# Side-chain requirements for a minibinder against toxin RelG

A surface that mixes aliphatic and charged side chains poses a double problem: a binder must shield the nonpolar groups from water without stranding the charges beside them. The site considered here, on toxin RelG from *Flavisolibacter ginsenosidimutans*, is of this kind, with valines and isoleucines among lysines and glutamates.

The target sequence is: MYKVFVSEKVENEVKKIPIQYAKKIVEKINLLSENPRPYGNNKLSGFDNLYRIRVGIYRIIYTIEDEILTVEVVKVDHRNSAYK

The starting minibinder, of 63 residues, is: QLDKLKRLREIVENLRPGQFLESAQKLTLSVIDMVIASGNVTEEDIKTFDNILVAMLRAMRRQ

Modelled complex:
Amino acid sequence: MYKVFVSEKVENEVKKIPIQYAKKIVEKINLLSENPRPYGNNKLSGFDNLYRIRVGIYRIIYTIEDEILTVEVVKVDHRNSAYK
Amino acid sequence: QLDKLKRLREIVENLRPGQFLESAQKLTLSVIDMVIASGNVTEEDIKTFDNILVAMLRAMRRQ
């Protein structure tokens, strides 16, 4: 099982997200303790240890440190063409 | 469904996960509070937070 850390910044980001996505985001974040590389994750090219999971129009950006069994959620943001 | 979610919130709040999951616990409680405040608690919501509770309990056991 992996330790899961969520920064204060990320907590604040999630609280501003529409509730239907926030619920799914928090579920996905908690499930990283059991599997840090779930189906549909992508390792971000150009970074040593950065991964992405999509939740609708939002994405969860996180790091994995297997040696100490730790996941840190770095950012939750959205890519939404409808807002632009 | 509201009563069930309130009971789940109480269980999650009373966990003592240590530094390993404390920040995930805080986030989970915040989102539960958002759902309670919405006034619309569904069976899917209960399933979602039950899955989260189970994951937290497993992680605490395997520290």
């Amino acid at each position: 099982m992996y330790k899961v850390f969520v920064s204060e910044k990320v907590e604040n980001e999630v609280k501003k997200i529409p509730i239907q996505y926030a619920k799914k985001i928090v579920e996905k974040i908690n499930l990283l303790s059991e599997n840090p590389r779930p189906y549909g994750n992508n390792k971000l090219s150009g970074f040593d240890n950065l991964y992405r999971i999509r939740v609708g129009i939002y994405r969860i950006i996180y790091t994995i440190e297997d040696e100490i069994l730790t996941v840190e959620v770095v950012k939750v943001d959205h890519r939404n063409s409808a807002y632009k | 469904q509201l009563d069930k979610l309130k009971r789940l919130r109480e269980i999650v709040e009373n966990l003592r996960p240590g530094q390993f999951l404390e920040s995930a616990q805080k986030l989970t409680l915040s989102v539960i509070d958002m759902v309670i405040a919405s006034g619309n608690v569904t069976e899917e919501d209960i399933k979602t937070f039950d899955n989260i509770l189970v994951a937290m309990l497993r992680a605490m056991r395997r520290q």

The binder faces the site with its second and third helices and the loop preceding helix 2. Each design is made from the best design so far and compared with it. All structures and binding outcomes are computational predictions, not measurements. Residues belong to the binder unless identified as the target's.

## 1. S23K+L27E

With S23K+L27E, the modelled interface deteriorates sharply. Originally, S23 in helix 2 hydrogen-bonds to the backbone of target V6, while L27 lies against target V6, E11, V14 and V26. The mutant cannot be placed reliably. Burying a carboxylate among valines is a plausible cause, although the lysine may contribute.

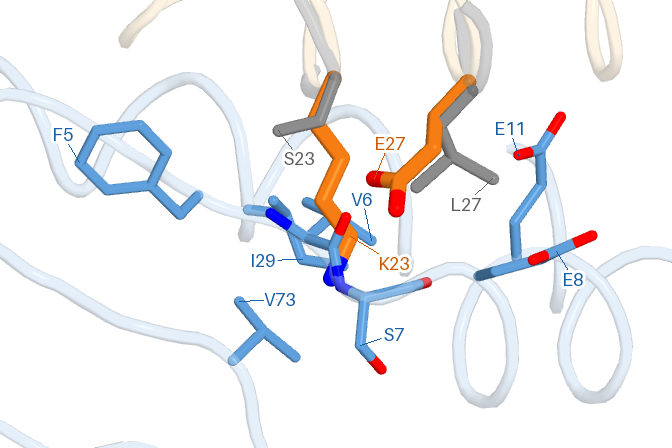
S23K+L27E laid onto the earlier pose near target V6 and E11, with old side chains gray, new ones orange and target residues blue. In every panel, a dashed line is a polar contact in that particular model; the text counts only contacts that most of the models share.

## 2. R58Q

R58Q leaves the modelled interface essentially unchanged. In helix 3, R58 forms a salt bridge with target E34, whereas glutamine only grazes target M1 and E34. The ion pair therefore seems to contribute little, and the starting design is retained.

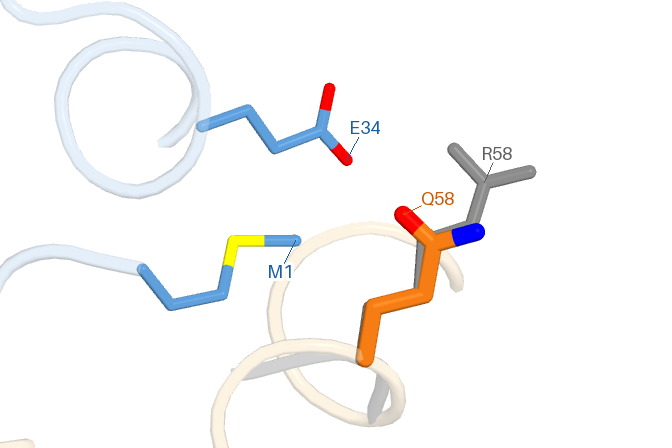
R58Q beside target M1 and E34.

## 3. A55V

The modelled interface improves with A55V, which is carried forward. This helix 3 alanine only skims target M1, N30, L31, S33 and E34, while valine rests against target E34. Its two extra methyl groups probably fill space that alanine leaves open.

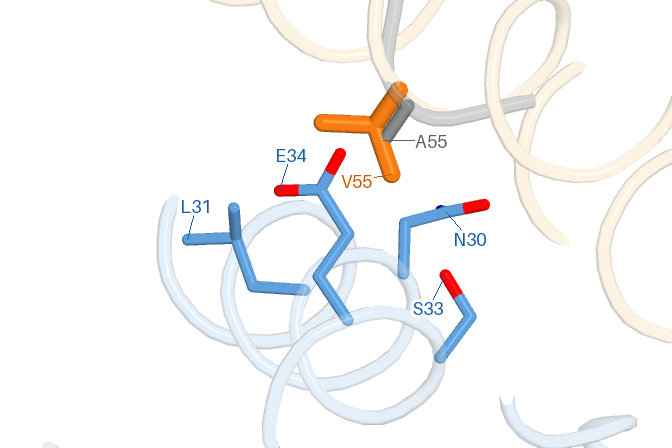
A55V among target N30, L31, S33 and E34.

## 4. S23Y+N51Y

S23Y+N51Y causes a large deterioration of the modelled interface. Y23 meets target F5 and V6, and Y51 in helix 3 meets target L31, but the original hydrogen bonds to target V6 and E27 disappear. The salt bridge from K26 to target E11 also goes. Added aromatic contact apparently cannot repay these polar losses.

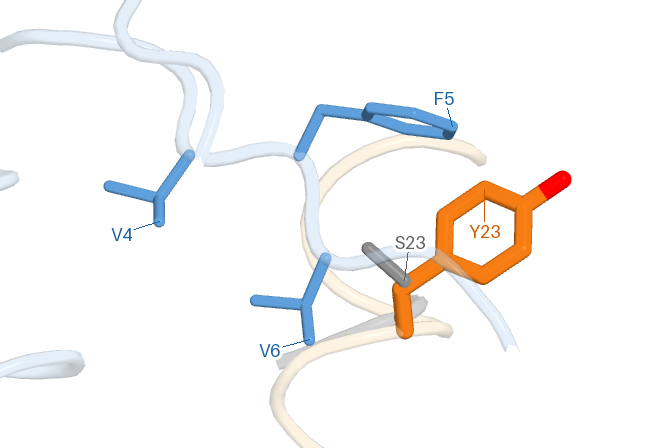
S23Y beside target V4, F5 and V6.

## 5. V31M+S38V

Under V31M+S38V, the modelled interface deteriorates severely. Within helix 2, V31 sits against target A22, K23 and V26, whereas S38 hardly reaches target I19. No dependable binding arrangement emerges for the mutant. Methionine may be too long for the space valine occupies, but its effect is not isolated.

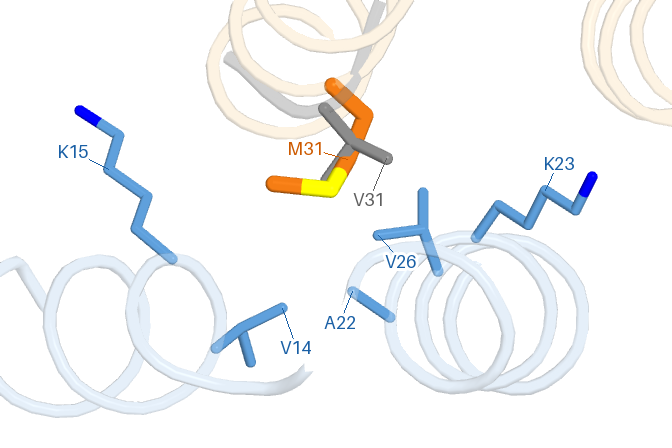
V31M near target A22, K23 and V26.

## 6. I52R

I52R makes the modelled interface deteriorate greatly. The helix 3 isoleucine nestles against target V26, E27 and N30, and with arginine the binder's position becomes uncertain. A close steric fit is probably lost, which the nearby target glutamate does not offset.

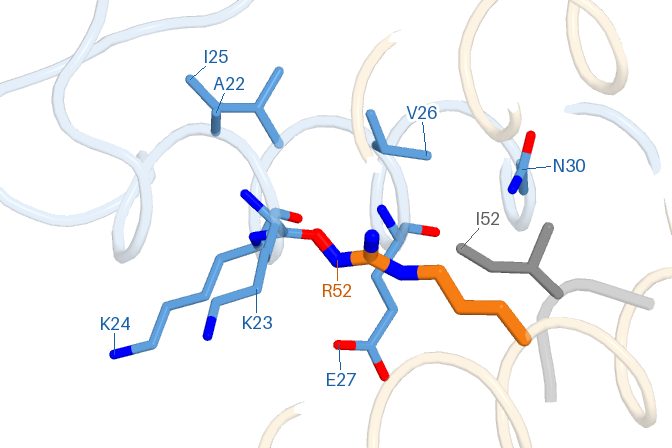
I52R facing target V26, E27 and N30.

## 7. D45P

A steep deterioration of the modelled interface follows D45P. Proline still touches target K23 but cannot keep aspartate's salt bridge to it, and V35 loses contact with target I19 and K23. Having no amide hydrogen, proline may also disturb helix 3. New loop contacts with target M1 and K3 do not compensate.

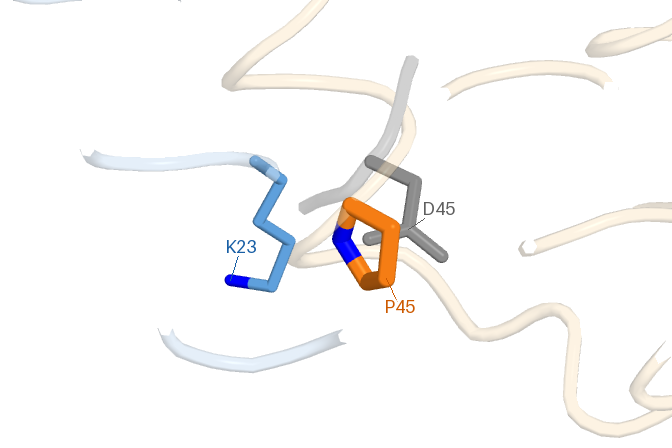
D45P next to target K23.

## 8. V31I

With V31I, the modelled interface holds steady. Isoleucine preserves the contacts with target A22, K23 and V26 and adds target V14. The position seems to accommodate a slightly larger β-branched residue without clear benefit, so valine stays.

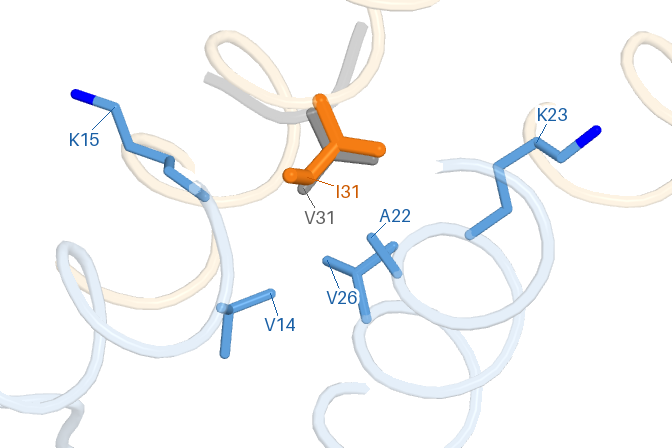
V31I among target V14, A22, K23 and V26.

## 9. R62F

R62F makes no appreciable difference to the modelled interface and is not kept. Both side chains lie against target M1 from the end of helix 3, suggesting that this contact does not need a positive charge.

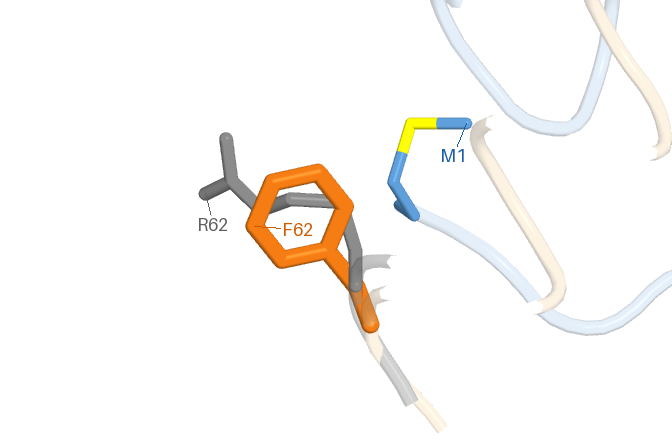
R62F alongside target M1.

## 10. L21V+T48R

The modelled interface deteriorates strongly with L21V+T48R. Loop residue 21 loses its faint contact with target V4. In helix 3, arginine keeps threonine's contact with target E27, adds a salt bridge to it and reaches target K23. These apparent gains leave the outcome unexplained, and either mutation could be responsible.

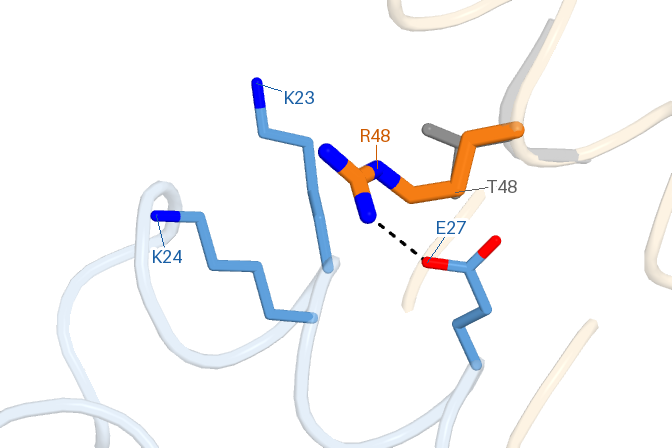
T48R near target K23, K24 and E27.

## 11. S30Q+N51S

S30Q+N51S leaves the modelled interface much as it was and is not adopted. In helix 2, S30 hydrogen-bonds to target E11; glutamine bonds to that residue's backbone and lies along target E11 and K15. S51 gives up asparagine's hydrogen bond to target E27. Either both changes are minor or they cancel.

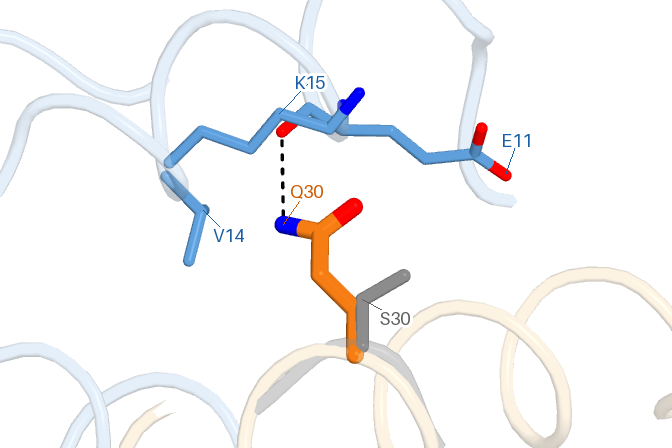
S30Q beside target E11, V14 and K15.

## 12. T48A

With T48A, the modelled interface deteriorates. Threonine rests on target E27, which alanine scarcely reaches. Because this mutation comes alone, it suggests that even a small polar side chain can supply useful packing against a glutamate.

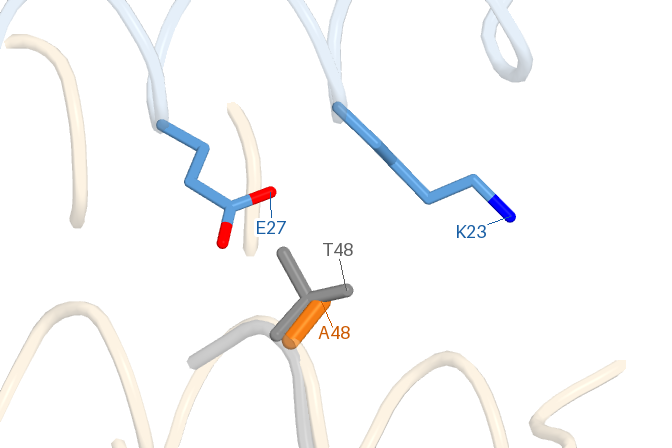
T48A opposite target K23 and E27.

## 13. F49L+I52L

F49L+I52L brings a severe deterioration of the modelled interface. F49 in helix 3 only brushes target K23 and V26, while I52 engages target V26, E27 and N30. The mutant yields no trustworthy complex. Both positions remain hydrophobic, so shape probably matters, whether through branching at 52 or the ring at 49 supporting the binder's fold.

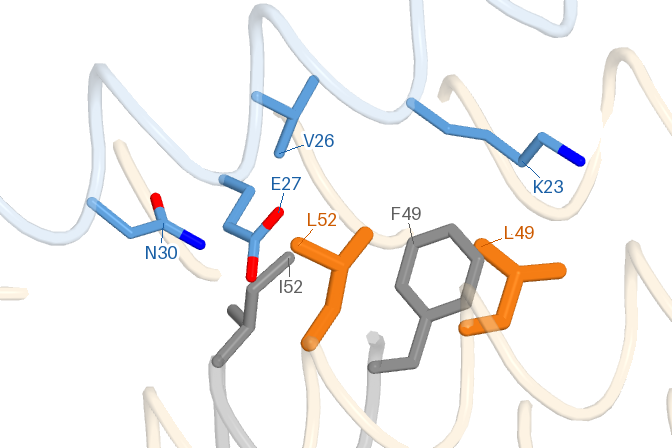
F49L+I52L near target K23, V26, E27 and N30.

## 14. S30D+V35I

The modelled interface deteriorates with S30D+V35I. Aspartate gains a salt bridge to target K15 but replaces the hydrogen bond to target E11 with a close approach of like charges. Further along helix 2, residue 35 keeps target I19 but loses target K23. Repulsion, altered packing or both may outweigh the new ion pair.

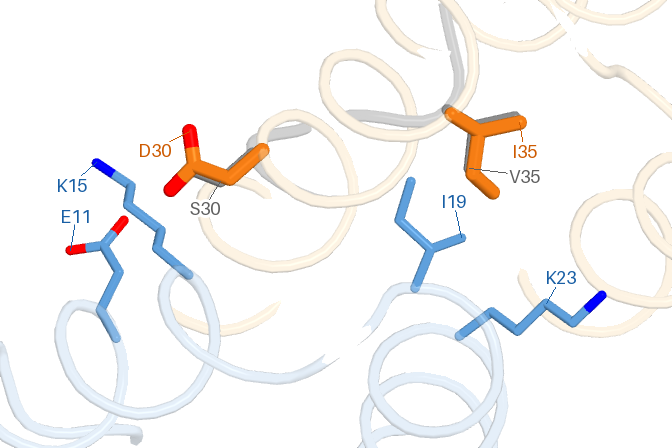
S30D+V35I with target E11, K15, I19 and K23.

## 15. K26V+I52E

After K26V+I52E, the modelled interface deteriorates drastically. Valine in helix 2 cannot reproduce lysine's salt bridge with target E11, and glutamate would bring negative charge against target V26 and E27. These explanations are tentative because the mutant's placement is unresolved, although the result again suggests a preference for isoleucine at 52.

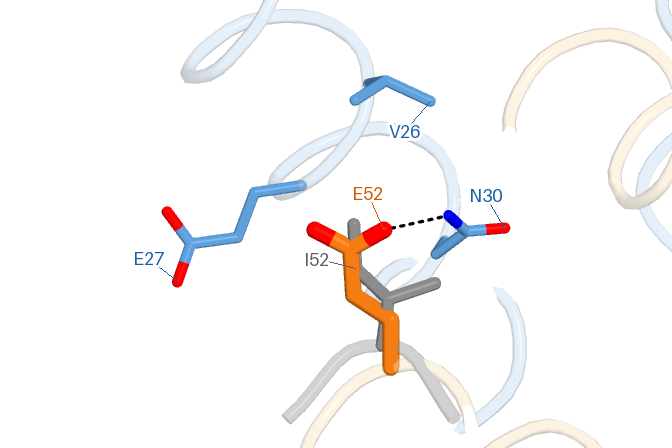
I52E facing target V26, E27 and N30.

## 16. A24E

A24E causes the modelled interface to deteriorate. This helix 2 alanine lightly touches target V4, V6 and N30. Glutamate makes fuller contact with target V4, but hydrogen bonds from T28 to target N30 and from N51 to target E27 vanish. The larger, charged side chain may shift how the helices sit.

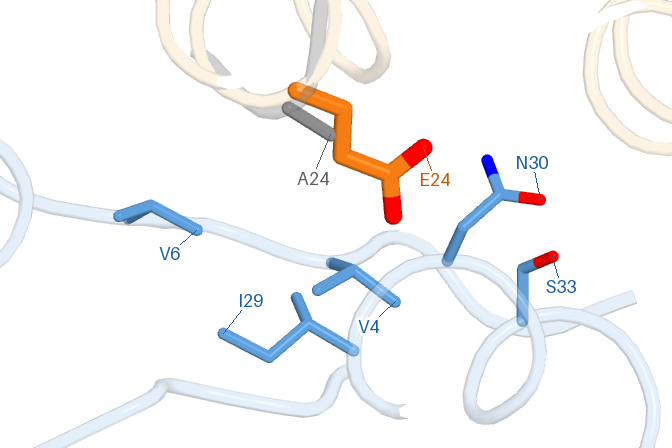
A24E near target V4, V6 and N30.

## 17. F20A+R62A

With F20A+R62A, the modelled interface improves, and both mutations are carried forward. A20 in the loop still contacts target K3, and A62 still contacts target M1. Residue 20 also recovers a backbone hydrogen bond to target V4 seen in the starting design. Less bulk may help the loop settle against the target strand, but neither mutation can be credited alone.

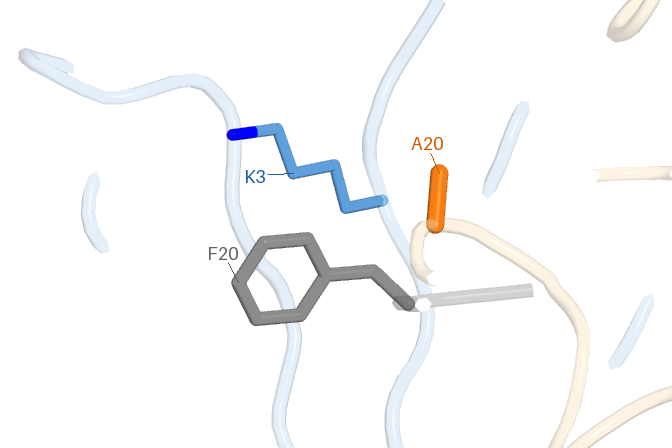
F20A beside target K3.

## 18. K26R+E43A

K26R+E43A has no clear effect on the modelled interface, so the best design so far stands. Arginine maintains the salt bridge to target E11, although L27 and S30 lose their contacts with that residue. Position 43 in helix 3 makes no persistent target contact before or after.

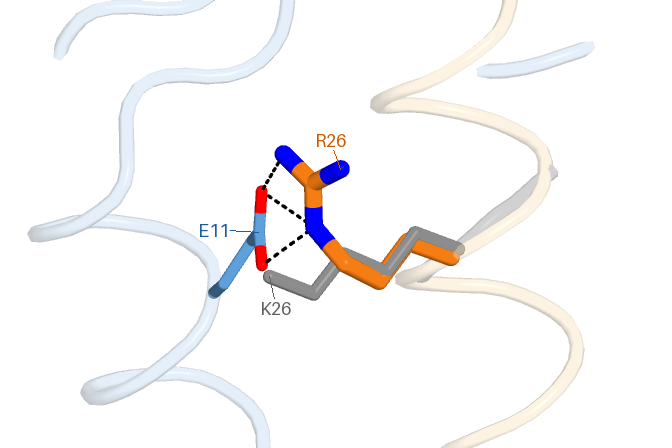
K26R next to target E11.

## What the predictions favor

The best design overall carries F20A+A55V+R62A, and its confidently modelled interface is greatly improved over the start.

Its sequence is: QLDKLKRLREIVENLRPGQALESAQKLTLSVIDMVIASGNVTEEDIKTFDNILVVMLRAMRAQ

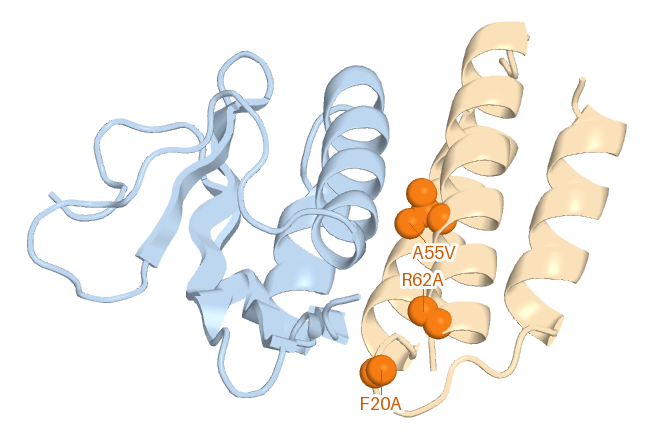
The final complex, with the target pale blue, the binder pale orange and side chains that differ from the start as orange spheres.

The predictions favor a branched aliphatic core of L27, V31 and I52 around target V26, extended by V55 against target L31 and E34. Isoleucine is tolerated at 31, but every design replacing I52 fares far worse. Around this core, they favor serine at 23 for bonding to the target backbone, threonine at 48 against target E27, a positive residue at 26 beside target E11, and aspartate at 45 beside target K23. Alanine suits 24, and suits 20 and 62 when introduced together, while the salt bridge from 58 appears dispensable.

The features to avoid, several inferred only from paired mutations, are charge or substantial reshaping in the core, bulk at 23 or 24, proline at 45, and an acidic side chain facing target E11.